Mutating a minibinder against a Brachionus tetraphosphatase

The target is bis(5'-nucleosyl)-tetraphosphatase [asymmetrical] from Brachionus.

Target sequence: MSNRLASGIILFRKVLGSIEYLLLQTSYGINHWTPPKGHLDDGEDFLTAAIRETREEAGLEFNEDYALLSNECTVESNYVIDDKIPKRVVYWIAEMKNADREIKLSDEHIKYGWFRLNDACDIVQYEEMKKVLIKADAFIINRIKH

Starting minibinder sequence: PPSPRERRRALRQRVRRRLRFIQQALEQAVERGDFRGLLSPRQQGIQRRIAKIAAGFYPELAAALLEALEARDWERAIRLLDEILQ

Structure prediction before any mutation:
Amino acid sequence: MSNRLASGIILFRKVLGSIEYLLLQTSYGINHWTPPKGHLDDGEDFLTAAIRETREEAGLEFNEDYALLSNECTVESNYVIDDKIPKRVVYWIAEMKNADREIKLSDEHIKYGWFRLNDACDIVQYEEMKKVLIKADAFIINRIKH
Amino acid sequence: PPSPRERRRALRQRVRRRLRFIQQALEQAVERGDFRGLLSPRQQGIQRRIAKIAAGFYPELAAALLEALEARDWERAIRLLDEILQ
């Protein structure tokens, strides 16, 4: 079912030798910080949903504003809602083409920021999101070394 | 004119805004310890209608949300709304 499946894109930029991650703060609940993400529409594959949600929530266009680091490399979050509804969130990793590109939020978010890994892990409220960010960072660093 | 897909996405966004208002109302009621506004027939009717429309987009989560609202399990309803809105 579409409510058990979501996807998004972990966007990063390089600024003065540092890697920074885009996080958006929700306008609801405890104002969670996450990358752009959302539920799949009916019949939608994960990548199509990730690209659509990034456009909707951040105003960023695939290929024009960012490029996937790899089509095959994803990181996932898996958890259970209400003790009985399994949830899977799949993230691609993408680099911004312009580090200074403005982020255009929808009304579902109140602000955004670019955070180095440690700061990103401190600001996200979900442990699964911290694990996802750490994995993405390890992949990026390994790709840069090679 | 908007396509069927565009109309469905617009409806989803309207439903999500209404769900945010319901969550805010629940949070305020829990904070104040005063649930009388949530229990009025008008508010219960609004909650049920929104949850049923939401089931077209979030079938399992909206069904659980409706169950929590009817059971007056407000903290569970708030947690389920967090998941729908993410």
């Amino acid at each position: 079912m579409s409510n058990r499946l979501a996807s998004g894109i972990i966007l990063f930029r390089k600024v003065l030798g540092s890697i920074e991650y885009l996080l958006l703060q929700t306008s609801y609940g405890i104002n969670h910080w996450t990358p752009p993400k959302g539920h799949l529409d009916d019949g939608e594959d994960f990548l199509t949903a990730a690209i659509r949600e990034t456009r909707e929530e951040a105003g960023l266009e695939f290929n024009e504003d960012y490029a996937l680091l790899s089509n095959e490399c994803t990181v996932e979050s898996n958890y259970v809602i209400d003790d009985k509804i399994p949830k899977r969130v799949v993230y691609w990793i993408a680099e911004m083409k312009n580090a200074d590109r403005e982020i255009k939020l929808s009304d579902e978010h109140i602000k955004y920021g670019w955070f180095r890994l440690n700061d990103a892990c401190d600001i996200v409220q979900y442990e699964e999101m911290k694990k996802v960010l750490i994995k993405a960072d390890a992949f990026i660093i390994n790709r840069i070394k090679h | 004119p908007p396509s069927p897909r565009e109309r469905r996405r617009a409806l989803r966004q309207r439903v999500r805004r209404r769900l945010r208002f319901i969550q805010q109302a629940l949070e305020q009621a829990v904070e104040r310890g005063d649930f009388r506004g949530l229990l009025s027939p008008r508010q219960q009717g609004i909650q049920r209608r929104i949850a049923k429309i939401a089931a077209g987009f979030y079938p399992e989560l909206a069904a659980a949300l409706l169950e929590a609202l009817e059971a007056r399990d407000w903290e569970r309803a708030i947690r389920l709304l967090d998941e729908i809105l993410q």

Every structure here is predicted, and every change in binding is computed from those structures rather than measured.

Q: What does p.Leu61Glu, in the binder's fourth helix, do to the starting design?

A: Predicted affinity falls. Leucine rests against target Asn3 and Ile81, whereas glutamate lies against target Arg4 and Ile85 and forms a salt bridge with the arginine. The new charge pair probably cannot repay the lost hydrophobic contact with Ile81. The starting sequence remains the working design.

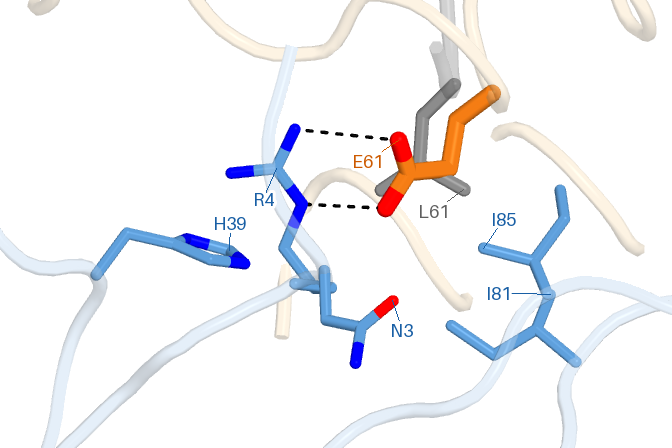
The p.Leu61Glu site, with the old side chain gray, the new one orange, and target residues, including Asn3, Arg4, Ile81 and Ile85, blue. Here and below, any dashes link polar atoms that lie close in one sampled model; only those that persist from model to model count as bonds in the text.

Q: How does p.Tyr58Asp fare in a binder loop?

A: Predicted binding is about the same. The ring's contacts with target Asn3 and His39 give way to a salt bridge with target Arg4, while binder Arg12 loses its own bridges. Gains and losses may cancel, and tyrosine stays.

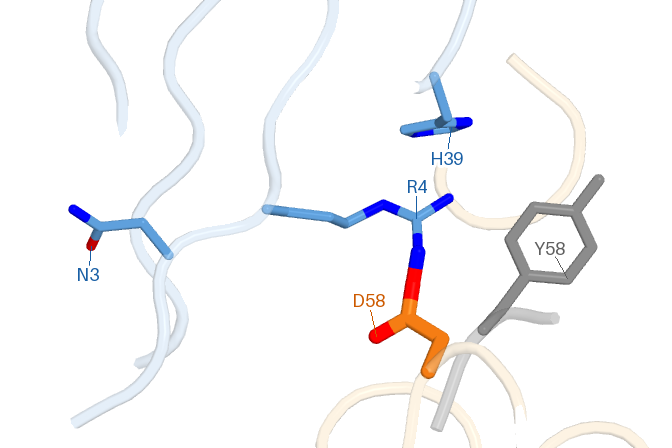
The p.Tyr58Asp site with target Asn3, Arg4 and His39.

Q: What follows from p.Leu85Lys, in the binder's fifth helix?

A: A predicted loss. Lysine preserves both the packing and the backbone hydrogen bond with target Tyr28, so local contacts do not explain it. The cost may lie elsewhere: binder Gln23, for example, loses its hydrogen bond to target Gly29. Leucine is kept.

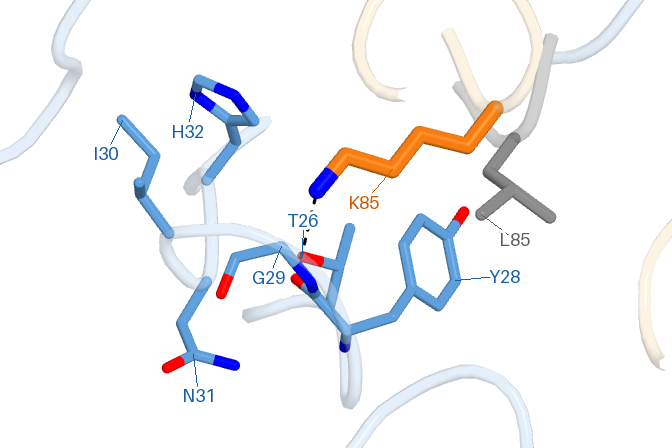
The p.Leu85Lys mutation beside target Tyr28, Gly29 and His32.

Q: Suppose the binder's first helix takes p.Arg12Trp?

A: Predicted affinity hardly moves. Arginine pairs with target Asp41 and Glu56 but also sits near the positive target Arg52, while tryptophan finds no lasting partner. Relief from repulsion may offset the lost salt bridges. The mutation is not carried forward.

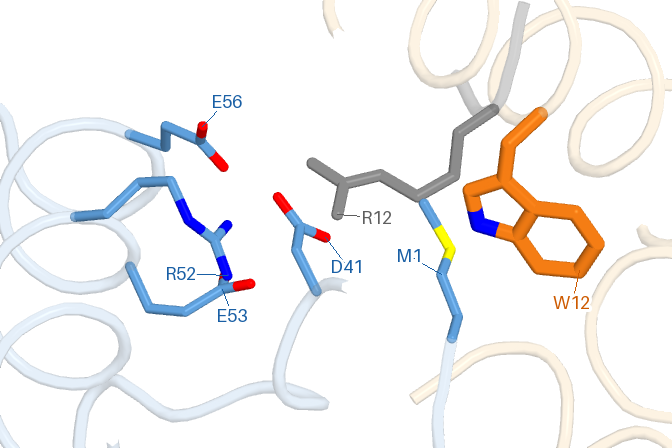
The p.Arg12Trp site with target Asp41, Arg52 and Glu56.

Q: What about p.Glu60Ser, in the binder's fourth helix?

A: This round is predicted to be neutral. Glutamate makes a salt bridge with target Arg4 and a backbone hydrogen bond to target Asn3; serine instead leans on target Ile85. Those polar contacts seem dispensable, though the working design retains glutamate.

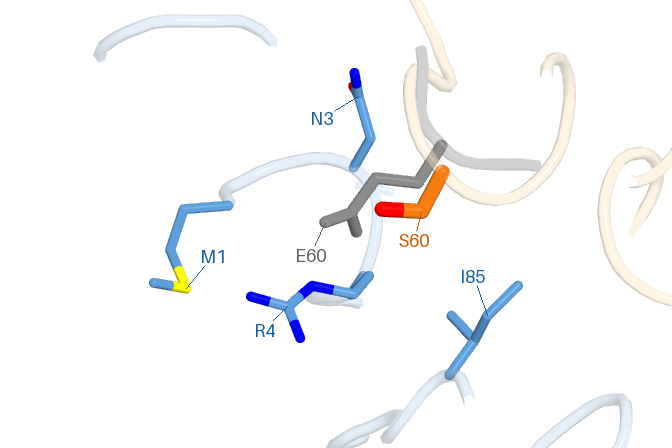
The p.Glu60Ser mutation among target Met1, Asn3, Arg4 and Ile85.

Q: How does the complex respond to p.Arg76Val, in the binder's fifth helix?

A: The mutation is predicted to destabilize it. Arginine forms a salt bridge with target Asp82, despite the like charge of target Lys84 nearby. Valine holds no persistent contact, and binder Leu80 also parts from that aspartate. Losing this anchor is the likely cause, and arginine stays.

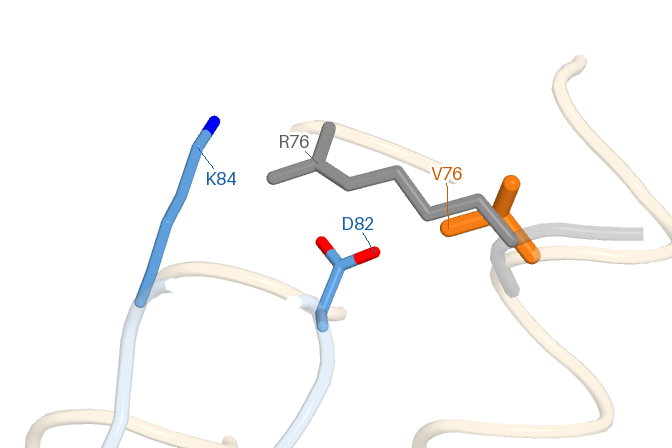
The p.Arg76Val site with target Asp82 and Lys84.

Q: What comes of p.Ala64Leu, in the binder's fourth helix?

A: A predicted gain. Alanine only grazes target Asp82, but leucine settles against both it and target Ile85, which binder Leu61 now meets too. The larger nonpolar side chain plausibly fills spare room and extends a hydrophobic patch. This becomes the working design.

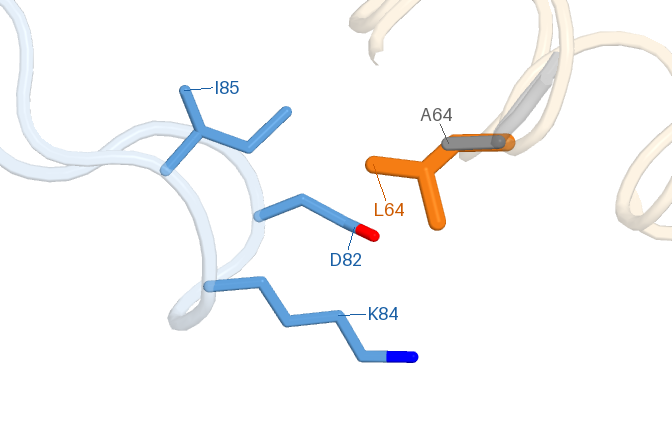
The p.Ala64Leu mutation beside target Asp82, Lys84 and Ile85.

Q: With binder Leu64 in place, what does p.Arg76Ala do?

A: Predicted affinity falls sharply. The salt bridge to target Asp82 disappears, and binder Leu64 and Leu80 both lose touch with that residue. Binder Glu83 also gives up its bridge to target Lys87. Arginine appears to support the surrounding contacts, and it is retained.

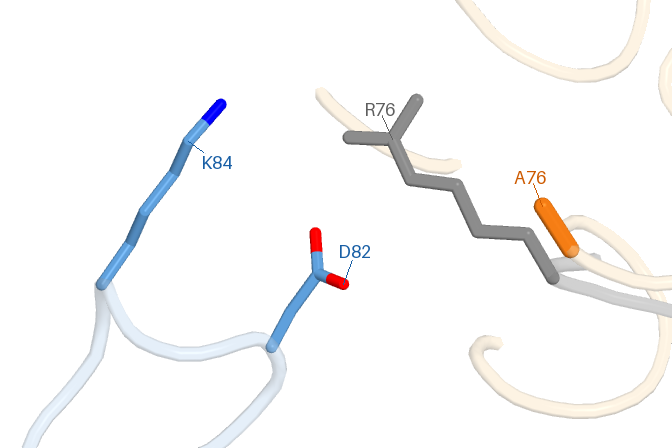
The p.Arg76Ala site with target Asp82 and Lys84.

Q: And p.Arg76Lys, at the same binder position?

A: It brings a predicted loss. Lysine still pairs with target Asp82 near target Lys84, yet binder Leu64 and Leu80 again leave the aspartate. Charge alone seems insufficient; arginine's longer reach and flat guanidinium group may set a geometry that lysine, valine and alanine cannot. The working design stands.

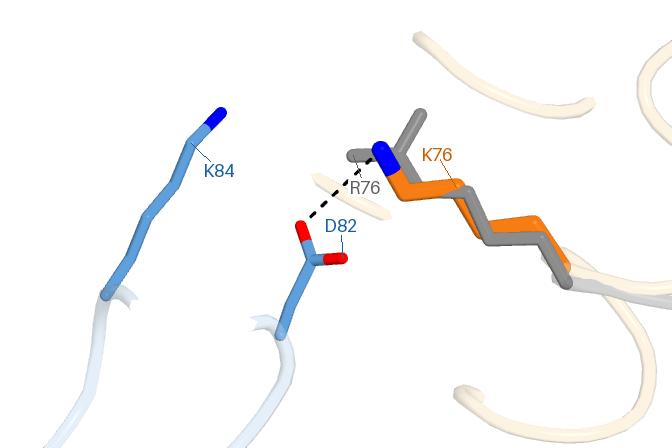
The p.Arg76Lys mutation beside target Asp82 and Lys84.

Q: Where does p.Leu85Arg, in the binder's fifth helix, lead?

A: Predicted affinity falls. Arginine keeps leucine's contacts with target Tyr28 and adds a salt bridge to target Glu108, but binder Arg16 loses its bridge to that glutamate. As with lysine here, binder Gln23 lets go of target Gly29. A long positive side chain may disturb the first helix's contacts, and leucine stays.

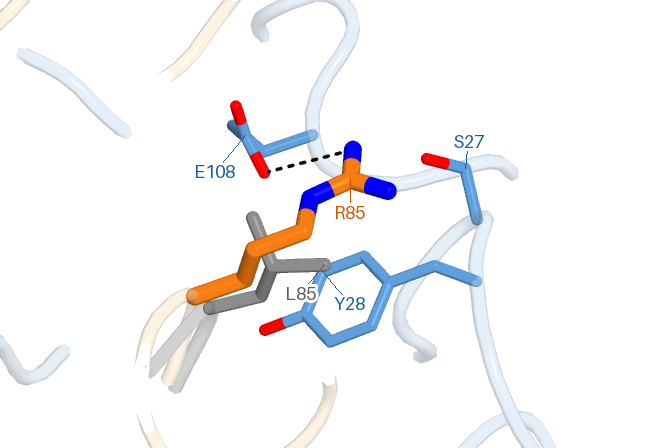
The p.Leu85Arg site with target Ser27, Tyr28 and Glu108.

Q: What is the effect of p.Gln23Arg, in the binder's first helix?

A: It is predicted to destabilize the complex. Glutamine hydrogen bonds to the backbone of target Gly29, while arginine merely lies against that residue. The bridge from binder Glu83 to target Lys87 also goes. The amide probably fits this backbone better, and it is kept.

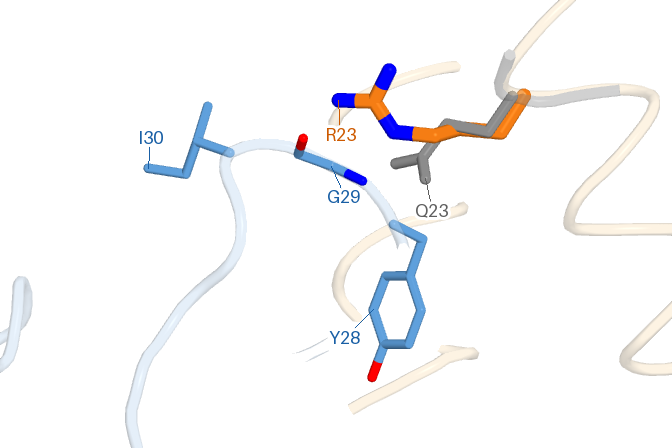
The p.Gln23Arg mutation near target Tyr28, Gly29 and Ile30.

Q: Back in the binder loop, how does p.Tyr58His compare?

A: Predicted affinity holds level. Tyrosine touches target His39 in the working design, whereas histidine rests against target Arg4 and hydrogen bonds to it. As with aspartate, switching partners looks like an even trade. Tyrosine remains.

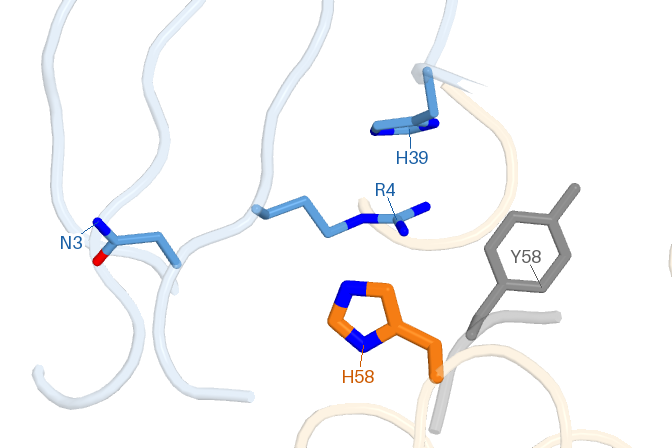
The p.Tyr58His site with target Asn3, Arg4 and His39.

Q: The binder has its own Asp82, in the fifth helix. What happens with p.Asp82Pro?

A: A large predicted loss. A hydrogen bond to target His32 is replaced by contact with target Tyr28 and Gly29, and neighbouring binder Glu83 loses its bridge to target Lys87. Proline lacks a backbone amide hydrogen, so it may also distort the helix. The mutation is dropped.

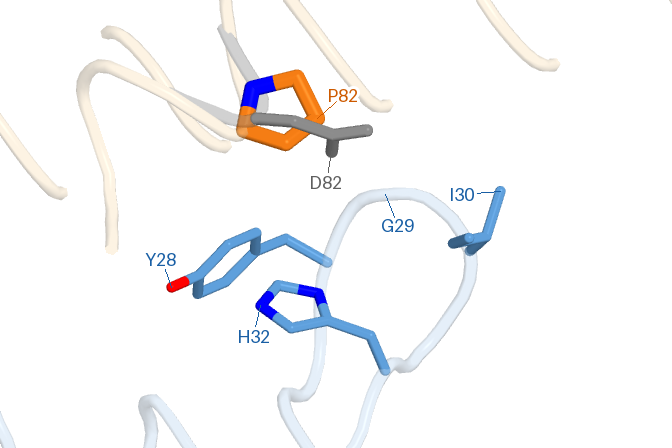
Binder p.Asp82Pro beside target Tyr28, Gly29 and His32.

Q: What if that binder position takes p.Asp82Glu?

A: There is no appreciable predicted change. Glutamate preserves the hydrogen bond to target His32 and adds packing against it and target Tyr28. Keeping the bond and a regular helix may matter more than extra contact. Aspartate stays.

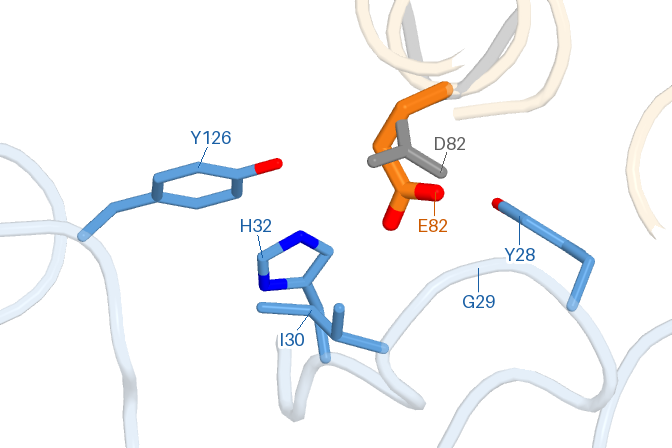
Binder p.Asp82Glu with target Tyr28, His32 and Tyr126.

Q: How does p.Gln13Ala play out in the binder's first helix?

A: Predicted binding is essentially unchanged. Glutamine only brushes target Glu108, and alanine has no regular partner, so there is apparently little to lose. The working design is unaltered.

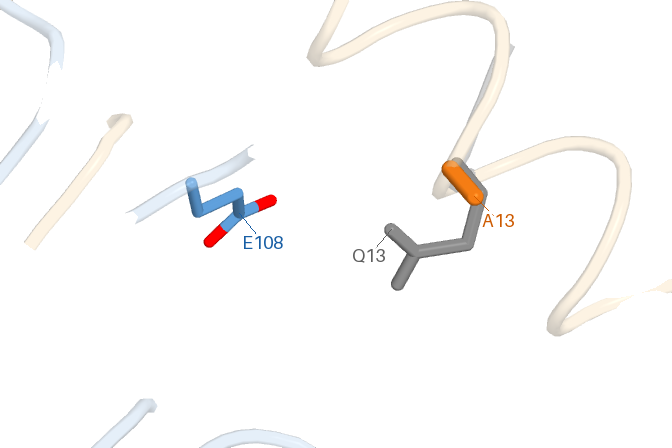
The p.Gln13Ala site with target Glu108.

Q: What does p.Gln86Ala do at the binder's C-terminus?

A: Predicted affinity falls. Glutamine makes backbone hydrogen bonds to target Tyr28 and His39, and its side chain bonds to target Lys37. Alanine retains only the Tyr28 link, suggesting that the side chain also helps position the tail. Glutamine is kept.

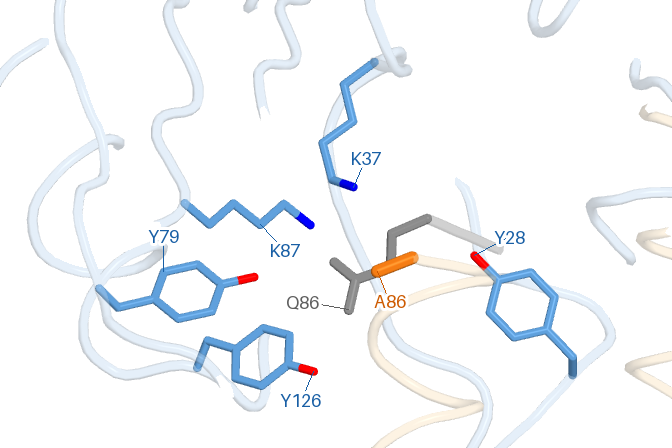
The p.Gln86Ala mutation among target Tyr28, Lys37 and Tyr126.

Q: What results from p.Glu27Met, in the binder's first helix?

A: It is predicted to stabilize the complex. Glutamate scarcely reaches target Gly29, whereas methionine nestles against it. Glycine leaves its backbone accessible, and a flexible nonpolar side chain can probably cover it without the cost of burying a charge. The mutation joins the working design.

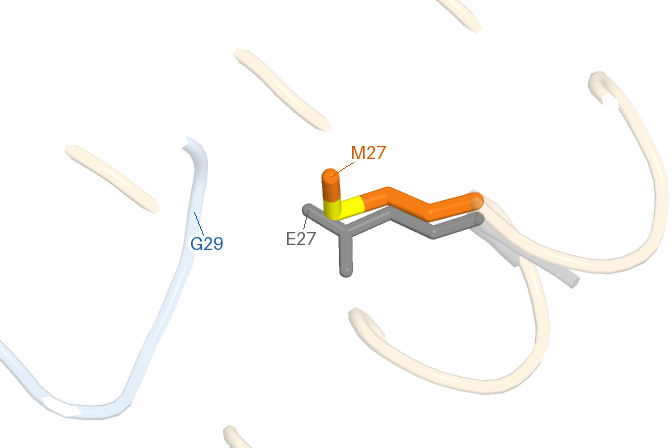
The p.Glu27Met site with target Gly29.

Q: And p.Gln24Ala, about a turn away on the same helix?

A: The prediction is neutral. Neither glutamine nor alanine makes sustained contact with the target, which fits a position outside the interface. The mutation is not adopted.

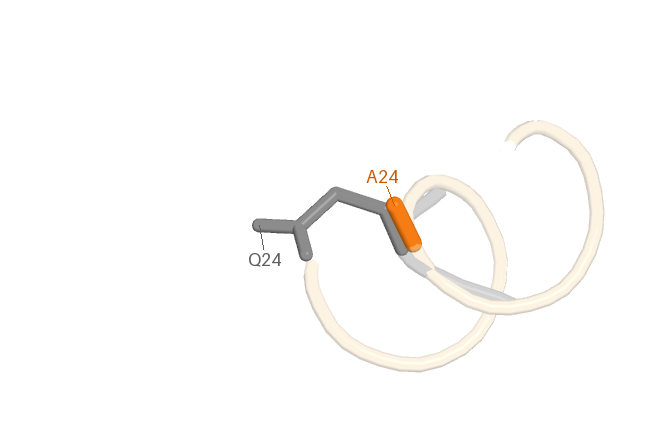
The p.Gln24Ala site, with no target residue near enough to draw.

The best design overall is p.Glu27Met + p.Ala64Leu, with a large predicted gain over the start and a confidently modelled interface.

Final sequence: PPSPRERRRALRQRVRRRLRFIQQALMQAVERGDFRGLLSPRQQGIQRRIAKIAAGFYPELAALLLEALEARDWERAIRLLDEILQ

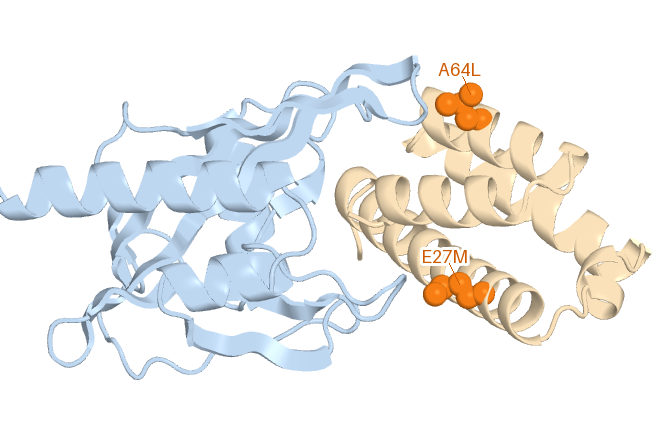
The whole final complex, with the target pale blue, the binder pale orange, and the side chains changed by p.Glu27Met + p.Ala64Leu as orange spheres.

Against this target, the predictions favor nonpolar side chains where the starting binder only just reaches the surface: methionine at binder position 27 over target Gly29, and leucine at 64 against target Ile85. Beside the latter, they prefer binder Leu61, lying on target Ile81, to glutamate. On target Tyr28, they prefer binder Leu85 to lysine or arginine.

The favored polar contacts are specific. Binder Arg76 pairs with target Asp82, and even lysine falls short there. Binder Gln23 bonds to the backbone of target Gly29, binder Gln86 reaches target Lys37, and either acidic residue at binder position 82 serves target His32. Binder positions 12, 13, 24, 58 and 60 tolerate the replacements tried, without a predicted benefit.

The predictions argue against shortening binder Arg76 or Gln86, placing proline at binder position 82, and adding a salt bridge at binder position 61 or 85 at the expense of contacts already in place.